The surface that the minibinder covered on the ribonuclease P protein component from Prevotellaceae comprised a largely hydrophobic β-sheet face, its two exposed edges, and neighbouring helices rich in arginine and lysine. All structures and changes in binding described here were computed, and none was measured.

Target sequence: MFPLRVVYLLTDQPDGDLQHVVPVKMMVSVSKRHFKRAVKRNRVKRQVREAYRQNKEIVVSSMADSPNRQLLLGFIWMSDELHDTDTVERSMQVLLKRVADKL

Starting binder sequence: HESKIELFERRGKYVVQLPMGDPNLPVKVGVIIAEEEEEEEVDIIEIIQITIGLAKILASGEDEDEYDYDINEESEKEAKELLEKAIELEKQQ

Co-folded model of the target and the binder:
């Protein structure tokens, strides 16, 4: 079971005055409807961020061919339960590969 | 200009007009799910909230990798207002 969903936003920046920006930015959303205690929500957020950091090259490498574009990722936690790190990492890999296919 | 939201799922897309952004900037938004095993309902309000958050980060011009954007009652209200406005416009057509 995959506990994550991702919303992506991809923009093409206008030419003319190129600026170096971080090519991929991310955020994590964990709703209070899943965990009322902030400790659990923050634990999940850290887990998701770590999985992203371990796997972000999947999308960063795809953005290297398009220096004028920027990708923003919003990860949404979907589960009422905690999941182990291997499960979260596998979900992250699948999502990032599918996002990369859309680039 | 009026905000438009078209759902990006497997073959759809969200079209969000950013209230603080350039309306002519080409922006592509989509939603990725890992499996066909999703629940019977998609929380469109949450998706709109997240999309608004991403749009705000984009408009900020900040150059960091990771951001904090927690959805709350205020962002939920904003998303509901956008959706209600879109539904009302559809009725006028």
């Amino acid at each position: 079971m995959f506990p994550l969903r991702v919303v992506y936003l991809l923009t093409d920046q206008p030419d003319g005055d190129l600026q170096h920006v971080v090519p991929v930015k991310m955020m994590v959303s964990v709703s209070k409807r899943h965990f009322k205690r902030a400790v659990k929500r923050n634990r999940v957020k850290r887990q998701v961020r770590e999985a992203y950091r371990q796997n972000k090259e999947i999308v960063v490498s795809s953005m290297a061919d398009s220096p004028n574009r920027q990708l923003l990722l919003g990860f949404i936690w979907m589960s009422d339960e905690l999941h182990d790190t291997d499960t979260v990492e596998r979900s992250m890999q699948v999502l990032l590969k599918r996002v990369a296919d859309k680039l | 200009h009026e905000s438009k939201i078209e759902l990006f799922e497997r073959r759809g897309k969200y079209v969000v007009q950013l209230p603080m952004g350039d309306p002519n900037l080409p922006v592509k938004v989509g939603v990725i799910i890992a499996e066909e095993e999703e629940e019977e309902e998609v929380d469109i309000i949450e998706i709109i909230q997240i999309t608004i958050g991403l749009a705000k980060i984009l408009a900020s011009g900040e150059d960091e990798d990771e951001y904090d954007y927690d959805i709350n009652e205020e962002s939920e209200k904003e998303a509901k207002e956008l959706l209600e406005k879109a539904i009302e416009l559809e009725k006028q057509q």

In the starting model, the binder's first strand and the loop after it paired with target V6, Y8 and L10, while its second strand paired with target M26. Between them, its second helix laid I50, L54, I57 and L58 across the sheet.

## Candidate 1: G30→N, D65→N, E66→R

Compared with the starting design, the binder carrying G30→N, D65→N and E66→R showed a large loss of predicted affinity. Binder G30 had paired with target Y8, while D65 and E66 had formed salt bridges to target K56 and R53. The variant could not be placed reliably, so crowding at the strand and charge repulsion remained only possible explanations.

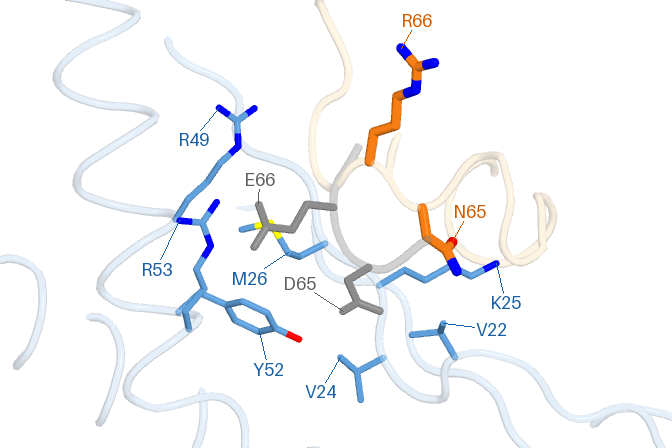
D65→N and E66→R overlaid on the earlier pose near target M26, R49 and R53, with old side chains gray, new ones orange and target residues blue. Dashes in these pictures mark polar contacts in a single prediction; the text follows the consensus of the predictions, so the two can differ.

## Candidate 2: A34→M, A59→K, D63→Q

The A34→M, A59→K, D63→Q variant was predicted to be a better binder than the starting design. In the binder's loops, A34 had touched target F2, whereas methionine reached target M1, V94 and R98. Binder Q63 kept a hydrogen bond to target V22 and added target V21 and Q70; K59, on the second helix, made no lasting contact. Longer loop side chains may have helped, although no substitution was tested alone. All three were carried forward.

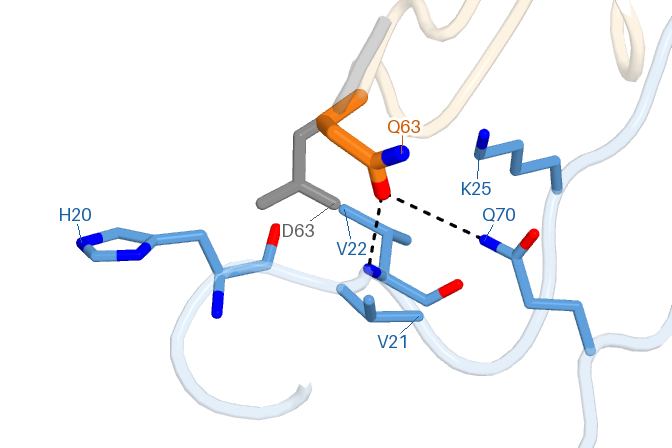
D63→Q beside target V21, V22 and Q70.

## Candidate 3: L54→F

Following L54→F, the complex showed severely impaired binding in the prediction. On the binder's second helix, leucine had nestled among target V7, L9, M27 and L72–G74. Phenylalanine kept these neighbours, but the binder's first strand lost its pairing with target L10, suggesting that the ring was too bulky. Leucine was retained.

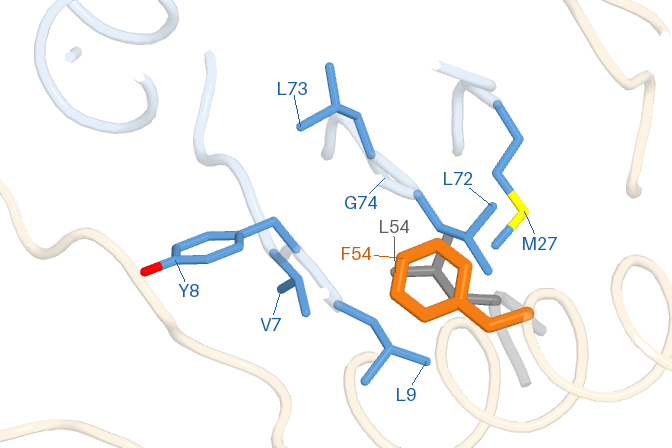
L54→F among target V7, L9, M27 and L72.

## Candidate 4: K28→V

Relative to the best design so far, the binder carrying K28→V showed a large drop in computed affinity. This first-strand lysine had paired with target L10 and hydrogen-bonded to the backbone of target K102. Valine did neither, and neighbouring bonds to target Y8 and T11 also vanished. Lysine, whose reach may have secured the strand, was kept.

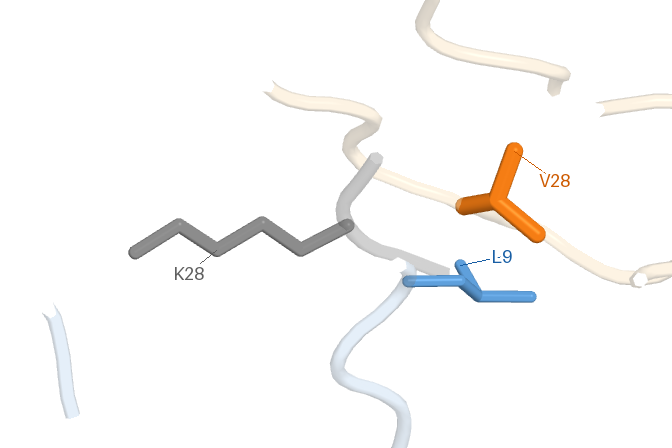
K28→V near target L9, with the old binder overlaid on the new pose.

## Candidate 5: G12→M

In the model, the G12→M variant looked like a better binder than the best design so far. Neither residue at this first-helix position steadily touched the target, but binder V16 and K28 gained packing against target L9 and Y8, respectively. Methionine favours helices more than glycine does, so the benefit may have come through the binder's own fold. The substitution was adopted.

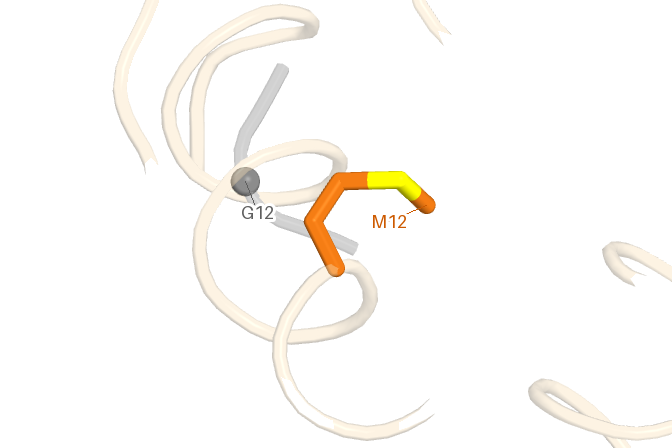
G12→M, with the old binder overlaid on the new pose and no target residue close enough to draw.

## Candidate 6: G30→E, E35→R, Q63→L

After G30→E, E35→R and Q63→L, modelled binding was greatly impaired. Binder position 30 lost its backbone pairing with target Y8, loop position 35 its salt bridge to target R98, and position 63 its hydrogen bond to target V22. Any of these losses could have contributed, and the set was discarded.

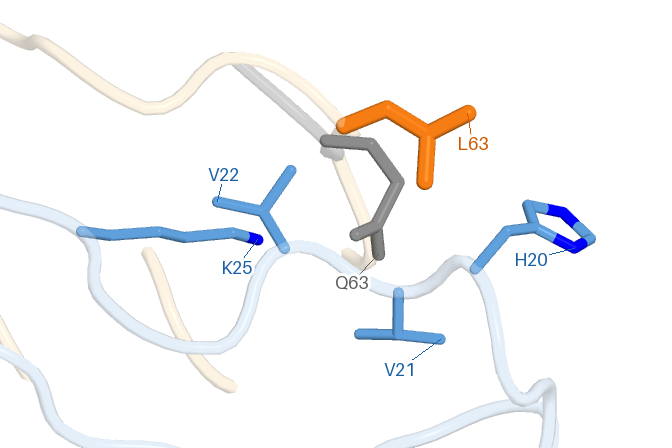
Q63→L beside target H20, V21 and V22.

## Candidate 7: Y69→F

Against the best design so far, the binder carrying Y69→F showed essentially no change in predicted affinity. Both rings rested on target M27 from the binder's second strand, and the backbone hydrogen bond to target S29 persisted. The hydroxyl therefore appeared dispensable, although tyrosine stayed.

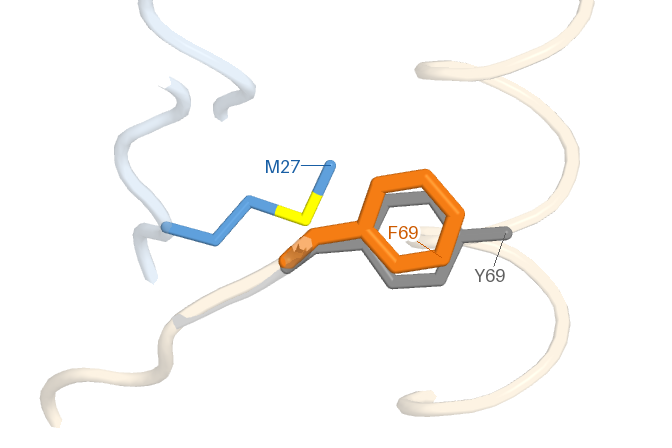
Y69→F against target M27.

## Candidate 8: E36→Y

The E36→Y variant was predicted to be a much worse binder than the best design so far. The loop glutamate had lain against target F2, whereas tyrosine found no stable partner. Binder K28 and I32 also lost contacts while others formed elsewhere, hinting at a wider rearrangement whose cause was unclear. Glutamate was retained.

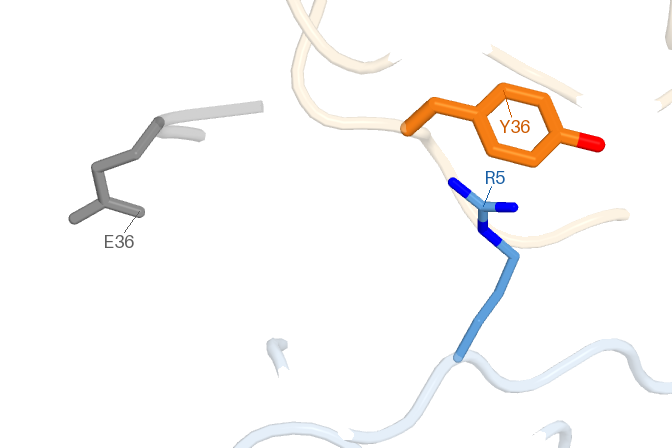
E36→Y near target R5, with the old binder overlaid on the new pose.

## Candidate 9: E41→V

Following E41→V, computed binding was about the same. The loop glutamate had only grazed target R5, and valine made no persistent contact, so there was apparently little to lose. The substitution was not adopted.

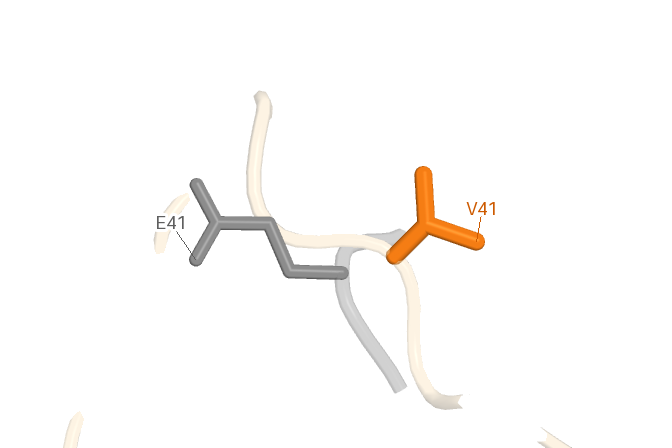
E41→V, with no target residue close enough to draw.

## Candidate 10: I47→L

Compared with the best design so far, the binder carrying I47→L showed a gain in predicted affinity. On the second helix, isoleucine had brushed target V7 and I76; leucine did likewise and also lightly touched target R5. Binder V31 gained packing on target R5 and V7, and binder I32 on target V99. Moving the side-chain branch may have let these residues settle more closely. Leucine was carried forward.

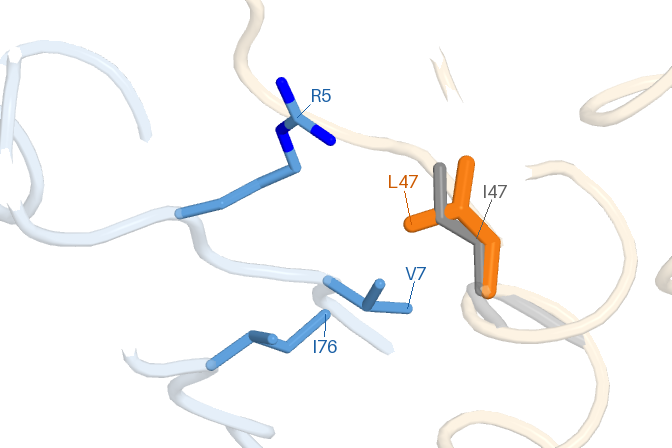
I47→L near target R5, V7 and I76.

## Candidate 11: D65→N

In the prediction, the D65→N variant looked neither better nor worse than the best design so far. This loop position lost its salt bridge to target K56 but still paired with target M26, and binder Y69 gained a backbone bond to target V28. The charge thus seemed inessential, though aspartate was kept.

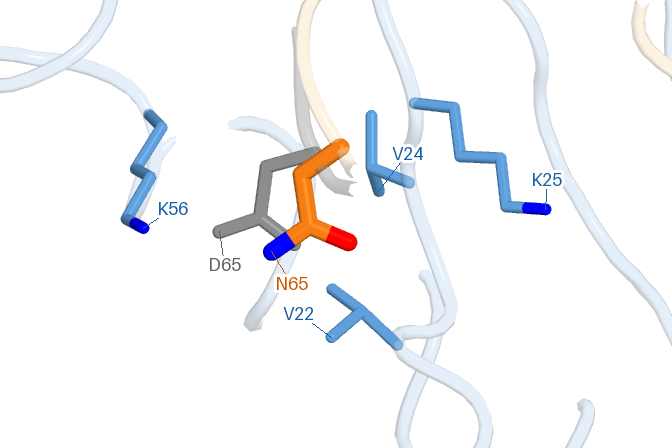
D65→N near target V24, K25 and K56.

## Candidate 12: E36→L, E64→Y, D65→N

With E36→L, E64→Y and D65→N, the modelled complex showed impaired binding. Binder position 36 had no steady partner before or after, position 64 still skimmed target V22 and K25, and N65 again gave up target K56. Binder E35 also lost its salt bridge to target R98. Since D65→N alone had been neutral, the other loop substitutions or their combination with it were probably responsible. None was retained.

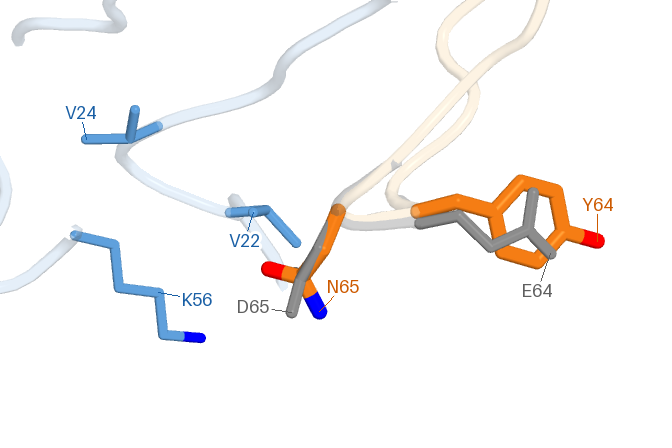
D65→N and E64→Y near target V22, V24 and K56.

## Candidate 13: L58→V

Relative to the best design so far, the binder carrying L58→V showed no appreciable change in expected affinity. Valine still met target T11 and L72, suggesting that this part of the second helix tolerated a smaller hydrophobic residue. Leucine remained in place.

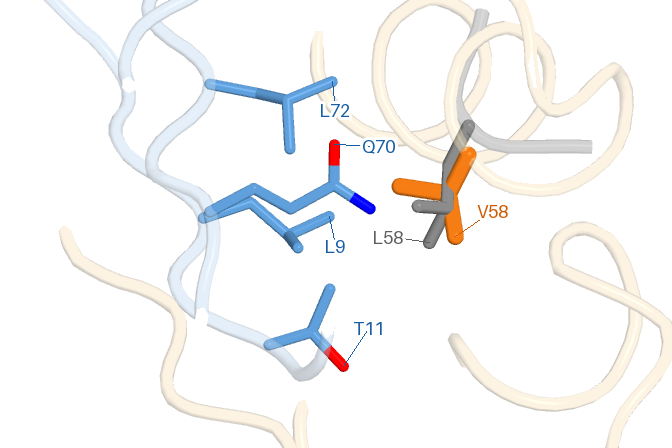
L58→V beside target T11 and L72.

## Candidate 14: V31→Q

The V31→Q variant was modelled as a far poorer binder than the best design so far. Valine on the first strand had sat against target R5 and V7, whereas glutamine made only glancing contacts, and the following binder loop lost interactions with target F2, R5 and R98. A flexible polar residue probably fitted less well than the compact, strand-favouring valine, which was kept.

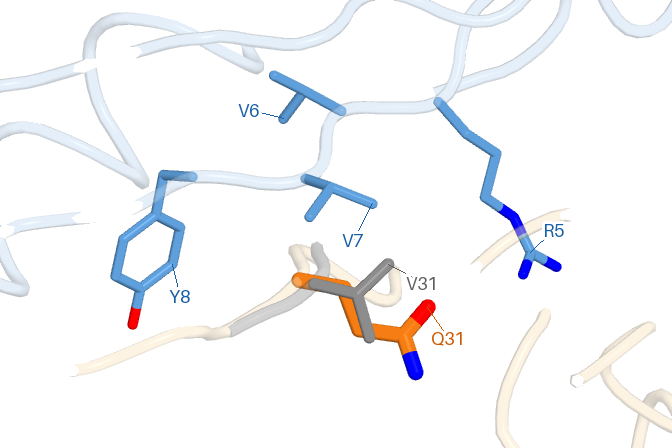
V31→Q alongside target R5, V6, V7 and Y8.

## Candidate 15: L54→W, E66→K, Y69→Q

Following L54→W, E66→K and Y69→Q, predicted binding was severely impaired. Tryptophan hydrogen-bonded to the backbone of target L73 but lost contact with target G74. Lysine forfeited the salt bridge to target R53, and glutamine the packing on target M27. Excess bulk, reversed charge and a missing ring were all plausible causes but could not be separated. The set was dropped.

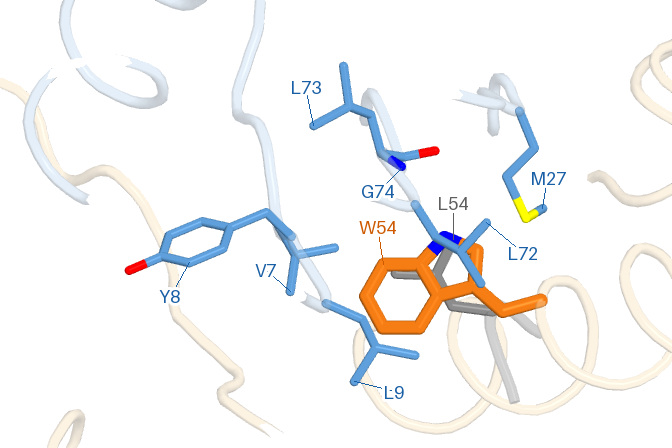
L54→W among target V7, L9, M27 and L73.

## Candidate 16: R11→Y, Q63→D, I71→M

Against the best design so far, the binder carrying R11→Y, Q63→D and I71→M showed a loss of computed affinity. Binder position 11, on the first helix, still lacked a stable contact, and loop position 71 still only brushed target S29. The clearest local change was the lost hydrogen bond from position 63 to target V22, but aspartate had made that bond in the starting design, leaving the explanation uncertain. None was adopted.

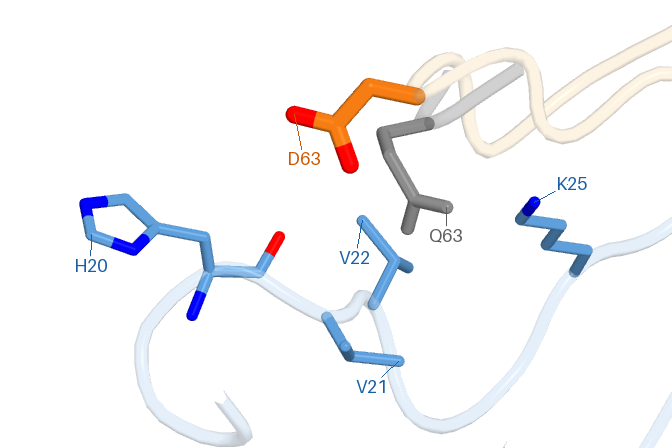
Q63→D beside target H20, V21 and V22.

## Candidate 17: G30→D

The G30→D variant was predicted to be a worse binder than the best design so far. Aspartate preserved the backbone pairing with target Y8 and added further contacts to it, but binder K28 lost its bond to target K102. Accommodating a side chain here may have disturbed the strand, and glycine was retained.

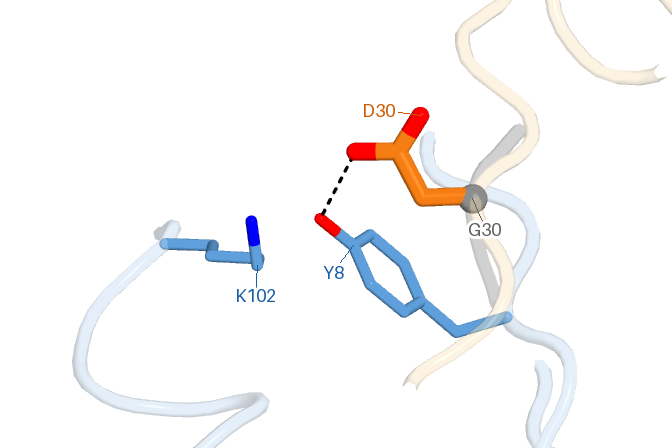
G30→D near target Y8 and K102.

## What the predictions favoured

The best design overall was candidate 10, which combined G12→M, A34→M, I47→L, A59→K and D63→Q. It was predicted to bind far better than the starting design, through a confidently modelled interface.

Final binder sequence: HESKIELFERRMKYVVQLPMGDPNLPVKVGVIIMEEEEEEEVDIIELIQITIGLAKILKSGEQEDEYDYDINEESEKEAKELLEKAIELEKQQ

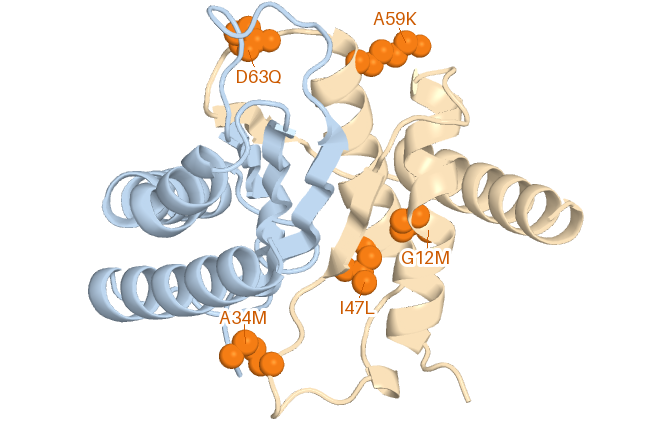
The final complex, with the target pale blue, the binder pale orange and side chains that differ from the start as orange spheres.

The predictions favoured a binder that paired with both sheet edges and covered the face between them with aliphatic residues: L47, I50, L54, I57, and leucine or valine at 58. Along the first edge, they preferred binder K28, glycine at 30 and a compact hydrophobic V31, with I32 and M34 reaching the target helix around R98. Along the second, binder Q63 bonded to target V22, and either tyrosine or phenylalanine served at 69. Acidic binder residues, including E35 and E66, complemented the target's arginines, although the charge at 65 appeared optional. Away from the interface, methionine was preferred to glycine at 12.

The predictions argued against aromatic bulk at binder positions 54 and 36, valine at 28, and the polar side chains tried at 30 and 31. Less certainly, since these were tested only in combinations, they also disfavoured positive charges at 35 and 66.